Client: The target is inosine-5-monophosphate dehydrogenase, and these are the two chains.
Target sequence: MPTGIKVEDAMVTVVITAKPNQTVLDASKIMKEKNVGSVIICEGESPVGIVTREDIVNKVVSEDKIASKIMLKEIMNKNLVTCTPDCDISEAARMMSKNRYERLPIVSLGKLVGIISTREIAKVAPAVIEILTEHLRIEEPQNFEEETNEGECELCGNYAEKLYKINDKWTCESCKEEAREL
Starting binder: QIDLDEYDEDDEELIEIAIPILKIYIRYMRKNGVPNTEGTQRLMRFLVRLEKIRDAIRERRRKAQQQ

Predicted starting complex, target first:
């Protein structure tokens, strides 16, 4: 059995949404007021797209367009990747990791019923670690005093055996020059 | 040193599903102000060990299918 945790048991059911005919300004205010990086665009209860802060920067601000005159349907990403409530949370995590999504809409019978974000995935990770250590007899990371700076580069996402802290980001050798410019 | 005979099909499945969850967990902790402490570094080493085990299991399976 996978984790045994269904998406419906971990998802957030109060989902922040907007309508396709609302403006980029409206979405920007929602993002600010609710402290979210994306807004799901719905026609009624049906999700039809998503708009992120990156979309607004790339498609509106960098193009010197007026946010109050651009409708969300004009810039939204219509190729939604979604999961169902009965999926195991591991499948949701795989989809989010593969596509580098921070948020995954949960859809049942064509209707948006929730979202799962990296926050919800992070909440279940300790239980998964416990299962791994008990079932696989893999020793959990101990209080070992040897210092290493290995891990995932915060710029490129690749694993590195040695990370460097530059401008408050842990970066790999190949990303050091880029990190210094930030 | 990885002893692949200690891992059955259920163990392989558990490893495969756990890795993306742990990657997200580590990324979430770093983005939300958890410093790169020994605790997070130990967790990253744990993930590396899991990825090595997963890669070894996948390679064994690949070779078995060629025979």
């Amino acid at each position: 059995m996978p984790t045994g945790i269904k998406v419906e048991d971990a998802m957030v059911t109060v989902v922040i949404t907007a309508k396709p005919n609302q403006t980029v300004l409206d979405a920007s205010k929602i993002m600010k007021e609710k402290n979210v990086g994306s807004v799901i665009i719905c026609e009624g209860e049906s999700p039809v797209g998503i708009v992120t802060r990156e979309d607004i920067v790339n498609k509106v601000v960098s193009e010197d367009k007026i946010a109050s005159k651009i409708m969300l349907k004009e810039i939204m990403n219509k190729n939604l990747v979604t999961c169902t409530p009965d999926c195991d949370i591991s499948e949701a995590a795989r989809m989010m990791s593969k596509n580098r999504y921070e948020r995954l809409p949960i859809v049942s019978l064509g209707k948006l019923v929730g979202i799962i974000s990296t926050r919800e995935i992070a909440k279940v990770a300790p239980a998964v670690i416990e299962i791994l250590t008990e079932h696989l007899r893999i020793e959990e990371p101990q209080n070992f005093e040897e210092e290493t700076n290995e891990g995932e580069c915060e710029l490129c996402g690749n694993y590195a055996e040695k990370l460097y802290k530059i401008n408050d980001k842990w970066t790999c050798e190949s990303c050091k020059e880029e990190a210094r410019e930030l | 040193q990885i002893d692949l005979d200690e891992y059955d099909e259920d163990d392989e499945e558990l490893i495969e599903i756990a890795i993306p969850i742990l990657k997200i967990y580590i990324r979430y902790m770093r983005k939300n102000g958890v410093p790169n402490t020994e605790g997070t570094q130990r967790l990253m080493r744990f993930l590396v060990r899991l990825e090595k085990i997963r890669d070894a299991i996948r390679e064994r399976r690949r070779k078995a299918q060629q025979q």
All the structures and binding changes we discuss are a computational model's predictions, not observations. Trial one is Ile21Leu, in the binder's first helix. The old Ile21 sits against the target's Ser90, Ile121, Ala125 and Val128. What does the mutation do?

Consultant: The predicted effect is strongly negative, so the starting design remains the best design so far. With Leu21 the model no longer settles on a dependable placement, and no new contacts can be read. Leu is as greasy as Ile and the same size, so the likely issue is shape: the side chain branches at a different point.

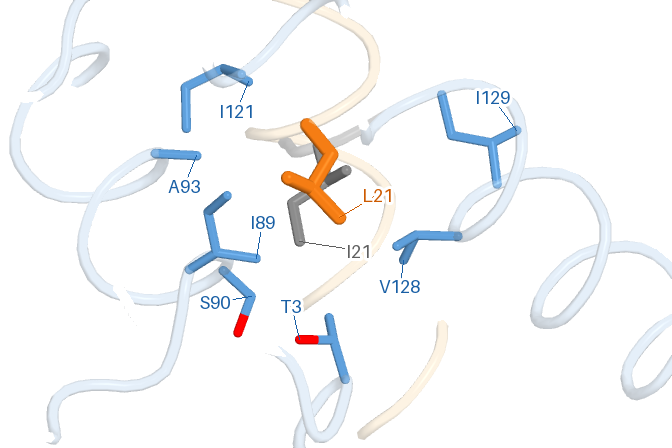
Close-up of Ile21Leu, with the old side chain in gray, the new one in orange and the target's Thr3, Ile89, Ser90, Ala93, Ile121, Val128 and Ile129 in blue. These views use one predicted model apiece and draw its polar contacts as dashes; some don't hold up in repeat predictions, and the text doesn't count them.

Client: The second trial pairs Asp11Val in the first helix with Ile53Val in the second. Asp11 touches the target's Leu136, and Ile53 touches its Ile138. How does the pair fare?

Consultant: Computed binding goes down, and neither mutation is kept. The model gives no trustworthy placement for either Val, so the contacts don't explain the loss. Nor can the trial say which of the two is responsible.

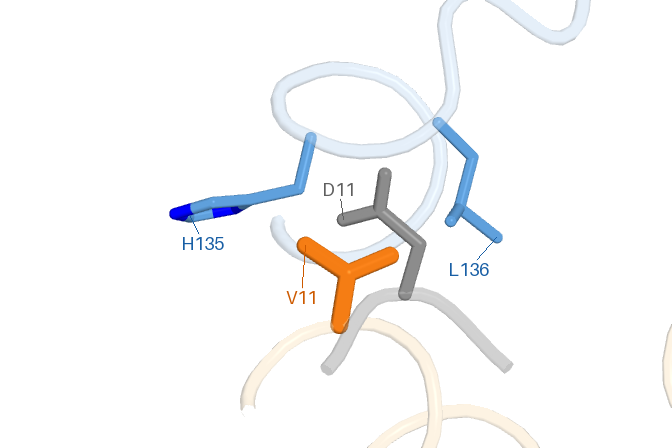
Close-up of Asp11Val, with the target's His135 and Leu136.

Client: Next is Tyr28Val, further along the first helix. Tyr28 lies against the target's Thr118, Arg119 and Ala122. What happens when the ring goes?

Consultant: The mutation is predicted to be tolerated, with binding about unchanged, and the best design so far keeps Tyr28. Val28 still reaches Thr118 and Ala122 but gives up Arg119, probably because it is much smaller. That lost contact seems to cost little.

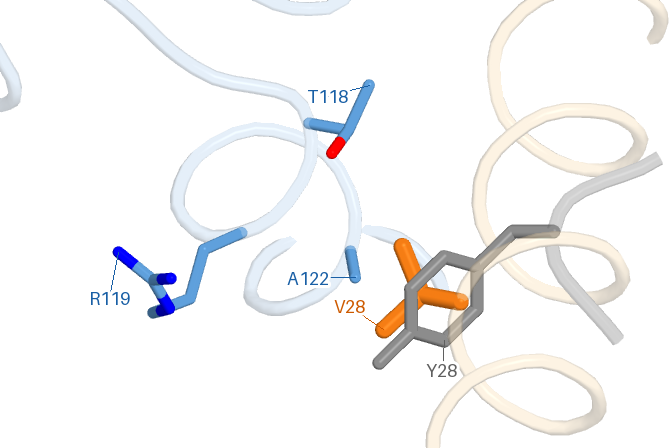
Close-up of Tyr28Val, with the target's Thr118, Arg119 and Ala122.

Client: Trial four returns to position 21 with Ile21Tyr. The old contacts are the same: the target's Ser90, Ile121, Ala125 and Val128. Does an aromatic ring suit them?

Consultant: It is computed to be highly unfavorable, and Ile21 stays. Again the model finds no reliable placement. Tyr is far bulkier than Ile and carries a polar hydroxyl, so it is probably a poor fit among these mostly small or greasy residues.

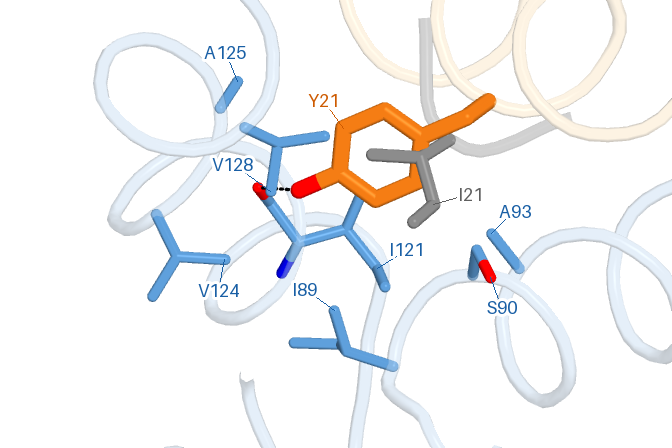
Close-up of Ile21Tyr, with the target's Ile89, Ser90, Ala93, Ile121, Val124, Ala125 and Val128.

Client: Now Leu50Met, in the second helix. Leu50 makes only glancing contact with the target's Leu132 and Ile138. Does a longer, more flexible side chain change anything?

Consultant: Predicted binding is about the same, so the mutation is not carried forward. Met50 does settle more firmly against Leu132 and Ile138, but the binder's Leu14 loses its contact with the target's Ile131. The gain and the loss may simply offset each other.

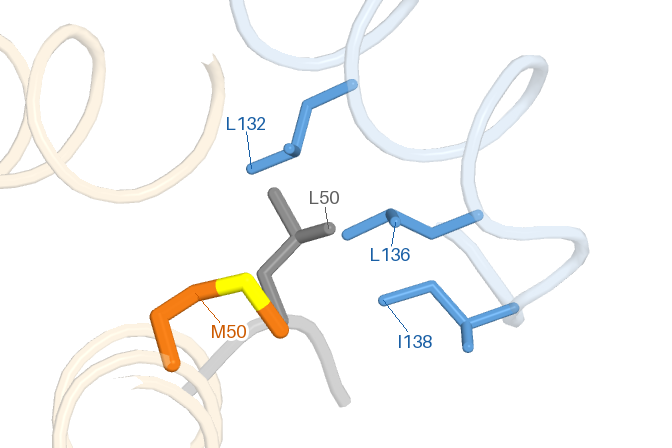
Close-up of Leu50Met, with the target's Leu132, Leu136 and Ile138.

Client: Trial six is Leu22Gln, in the first helix, where Leu22 rests on the target's Ile129. What does the polar replacement do?

Consultant: Predicted binding is weaker, and Leu22 stays. The model shows no dependable placement for Gln22. The likely reason is polarity: an amide is a poor partner for a purely greasy side chain like Ile129.

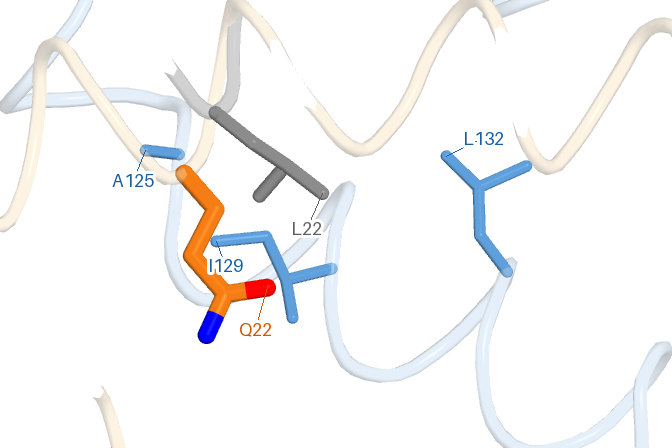
Close-up of Leu22Gln, with the target's Ala125, Ile129 and Leu132.

Client: Then Gly39Gln, near the start of the second helix. Gly39 has no steady contact with the target. Can a mutation there matter?

Consultant: Yes, the predicted effect is positive, and Gly39Gln enters the best design so far. Gln39 makes no steady target contact either, so the interface doesn't explain the gain. Gly is the most flexible residue and tends to loosen helices, so a steadier binder helix is a plausible reason.

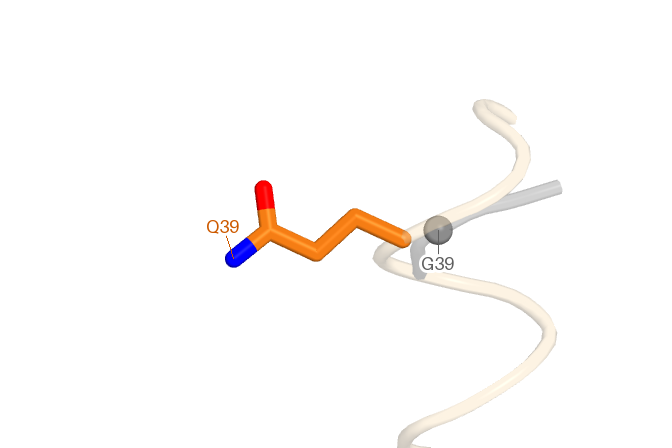
Close-up of Gly39Gln, with the old binder laid onto the new pose and no target residue close enough to be drawn.

Client: Trial eight combines Ile24Met and Arg27Asn, both in the first helix. Ile24 touches the target's Ala93, Met96, Ser97, Thr118 and Ile121. Arg27 hydrogen-bonds to the backbone of the target's Tyr101 and forms a salt bridge with its Glu152. What is the result?

Consultant: Together they are predicted to be severely damaging, and both are dropped. Neither new side chain has a reliable placement. Asn is neutral and cannot replace Arg27's salt bridge, which may contribute, but the trial does not separate the two mutations.

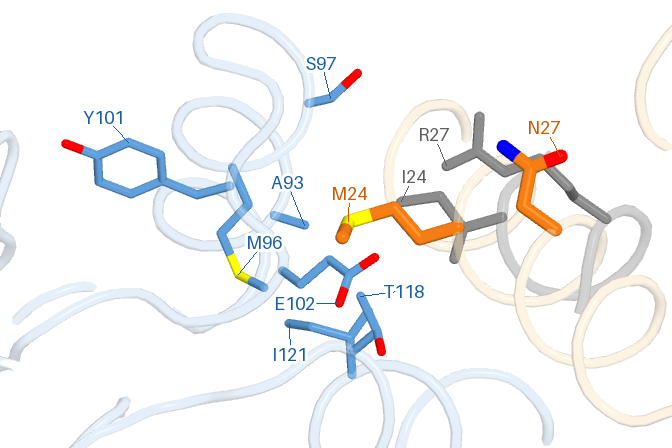
Close-up of Ile24Met and Arg27Asn, with the target's Ala93, Met96, Ser97, Tyr101, Glu102, Thr118 and Ile121.

Client: Next, Ile17Asp in the first helix. Ile17 lies against the target's Pro2 and Ser90. What does a negative charge do there?

Consultant: It is predicted to be advantageous, and Ile17Asp joins Gly39Gln in the best design so far. Asp17 keeps Ser90, gives up Pro2 and forms a salt bridge with the target's Arg94. That pairing of opposite charges is the likely reason. The binder's Ile15 and Leu50 also pick up contact with the target's Ile138.

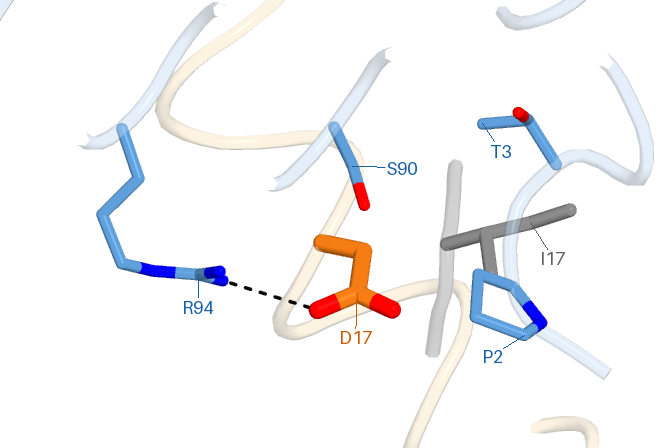
Close-up of Ile17Asp, with the target's Pro2, Thr3, Ser90 and Arg94.

Client: Asp11 comes up again, this time alone, as Asp11Met. It still touches the target's Leu136. Does a greasy side chain work better there?

Consultant: No, computed binding goes down, and Asp11 stays. Met11 still touches Leu136, but the whole pose shifts. The binder's Ile21 gains the target's Val128, while Ile15 loses Ile138. These contacts don't really explain the drop, since Met and Leu should be compatible.

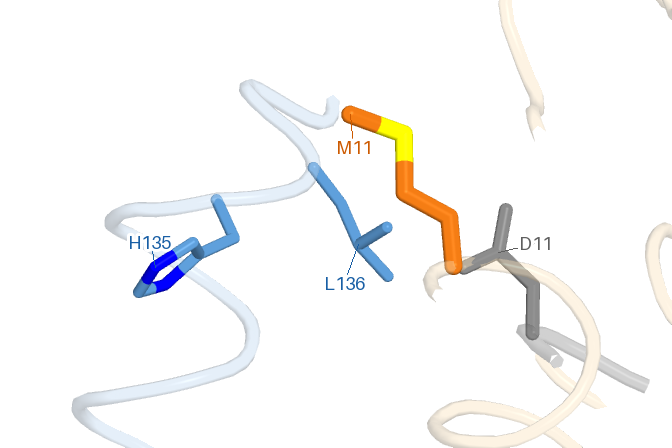
Close-up of Asp11Met, with the target's His135 and Leu136.

Client: Trial eleven is Arg49Met, in the second helix, where Arg49 sits on the target's Pro141. What happens without the charge?

Consultant: Predicted binding is weaker, so Arg49 is retained. Met49 moves onto the target's Ile138 and Phe144. Elsewhere, the binder's Ile21 gains Ala93 and Val128 and Lys52 gains Phe144, but Ile15 loses Ile138 and Leu50 loses both Leu132 and Ile138. The target is rich in Glu here, so giving up a positive charge probably hurts.

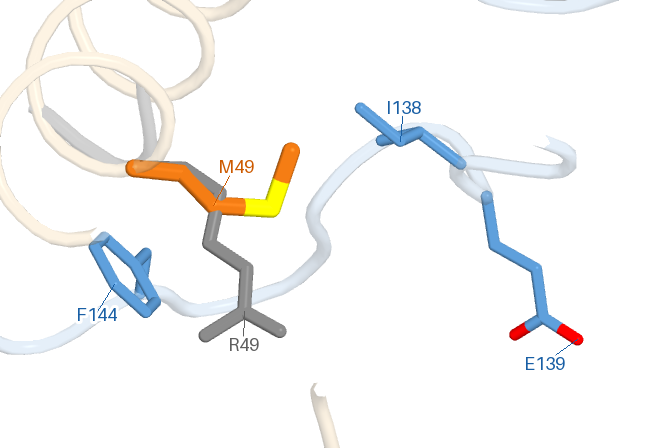
Close-up of Arg49Met, with the old binder laid onto the new pose and the target's Ile138, Glu139 and Phe144.

Client: Now a pair: Pro20Ile in the first helix and Phe46Leu in the second. Pro20 touches the target's Ala93 and Arg94. Phe46 covers its Ile129, Leu132, Thr133, Ile138, Glu139 and Glu140. How do they do together?

Consultant: The pair is computed to be favorable, and both mutations are carried forward. Ile20 keeps Ala93 and Arg94 and adds Ser97, whereas Leu46 holds only Thr133. The pose also shifts: the binder's Leu14 trades Ile131 and Leu132 for Leu136, Ile21 gains Ala93 and Val128, and Ile15 loses Ile138. With gains and losses mixed, the contacts don't settle the reason, and neither mutation can claim the credit.

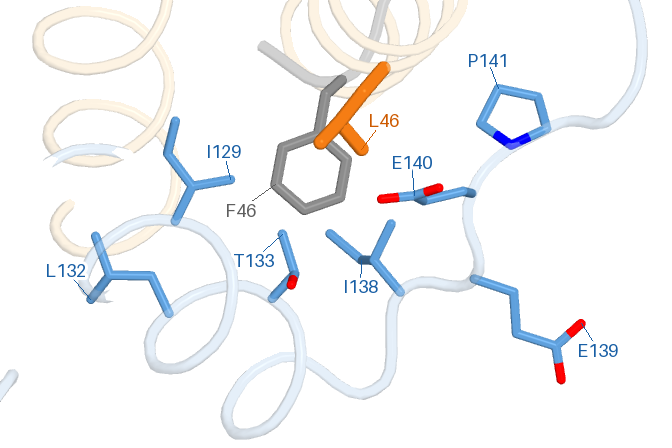
Close-up of Phe46Leu, with the target's Ile129, Leu132, Thr133, Ile138, Glu139, Glu140 and Pro141.

Client: Trial thirteen is Lys52Met, in the second helix. Lys52 lies against the target's Glu145. Is its charge important?

Consultant: Apparently not much: predicted binding barely moves, and Lys52 stays in the best design so far. Met52 still touches Glu145. Any attraction between Lys and Glu here probably adds little.

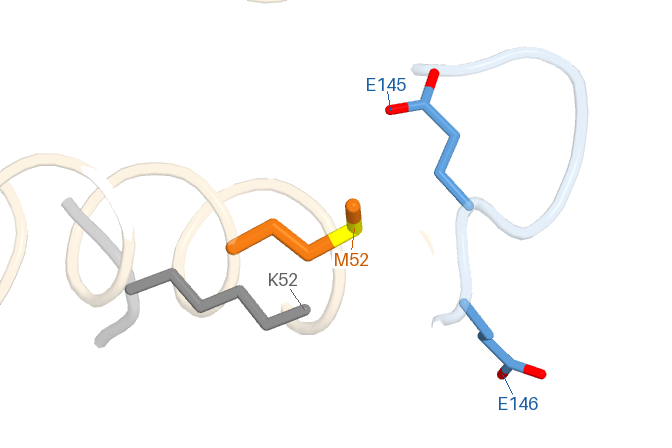
Close-up of Lys52Met, with the target's Glu145 and Glu146.

Client: Position 28 returns with Tyr28Glu. In the current pose, Tyr28 touches the target's Arg119 and Ala122. What does an acidic side chain do?

Consultant: Predicted binding is stronger, and Tyr28Glu is carried forward. Glu28 keeps both contacts, adds Thr118 and hydrogen-bonds to it. The binder's Lys31 also gains a salt bridge with the target's Glu102, while Ile21 loses Ile121. A likely reason is that Glu offers Thr118 a polar partner and puts a negative charge near Arg119, neither of which Val could do.

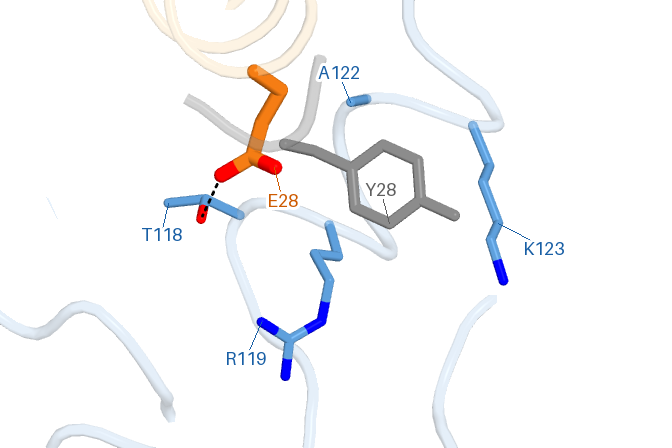
Close-up of Tyr28Glu, with the target's Thr118, Arg119, Ala122 and Lys123.

Client: Then Arg42Phe, in the second helix. Arg42 touches the target's Glu140 and forms a salt bridge with it. Can an aromatic ring take over?

Consultant: The predicted effect is negative, and Arg42 stays. Phe42 still touches Glu140, but it has no charge to pair with it, which probably matters most. The pose shifts too: the binder's Leu50 gains Ile138, while Leu14 loses Pro2, and Gln41 and Met44 both lose Phe144.

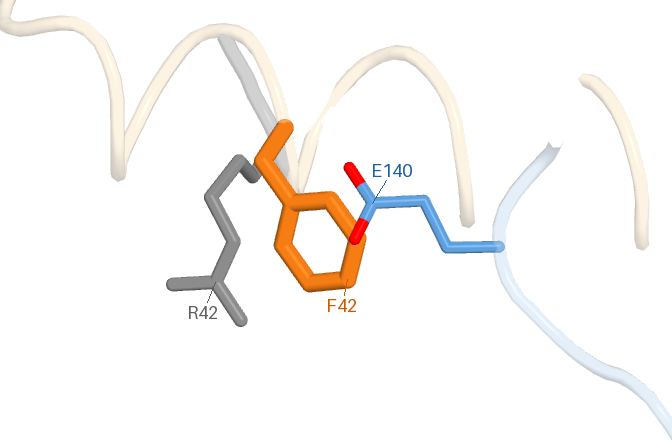
Close-up of Arg42Phe, with the old binder laid onto the new pose and the target's Glu140.

Client: So which design is the overall best?

Consultant: The one carrying Gly39Gln, Ile17Asp, Pro20Ile, Phe46Leu and Tyr28Glu. Its predicted binding is far stronger than the starting design's, and the model is confident in its interface.
Final binder: QIDLDEYDEDDEELIEDAIIILKIYIREMRKNGVPNTEQTQRLMRLLVRLEKIRDAIRERRRKAQQQ

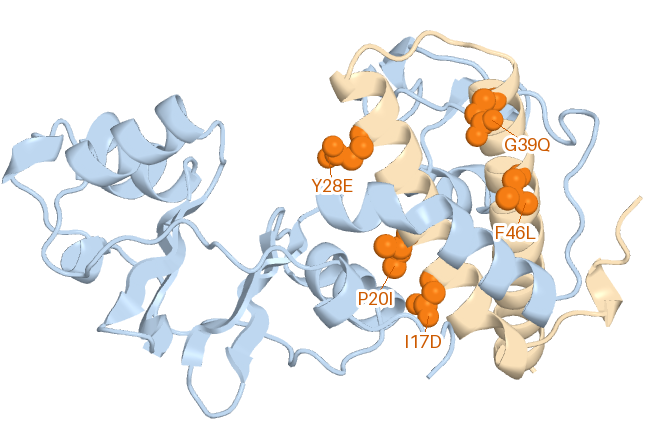
The whole final complex, with the target in pale blue, the binder in pale orange and the side chains that differ from the start as orange spheres.

Client: What does this target want from a binder?

Consultant: The predictions favor a greasy core on the first helix, with charges placed around it. Keep Ile at 21, against the target's Ala93, Ala125, Val128 and Ile129, since both Leu and Tyr are predicted to be very damaging. Keep Leu22 greasy against Ile129.

Around that core, match charges. An acidic residue at 17 suits the target's Arg94, and Glu at 28 suits Thr118 and Arg119. On the second helix, Arg42 and Arg49 face the target's Glu-rich loop, with salt bridges to Glu140 and Glu145 in the final model, so avoid neutral replacements there. Not every charge counts equally: Lys52 can become Met at little predicted cost, and Leu50 tolerates Met as well.

Some lessons stay open. Asp11 is best left alone, although its contacts don't say why. Ile24 and Arg27 are safer kept, but they were only changed together. Ile20 and Leu46 are favored as a pair, with their separate shares unknown. And Gln39 is a reminder that a position away from the interface can still improve the prediction.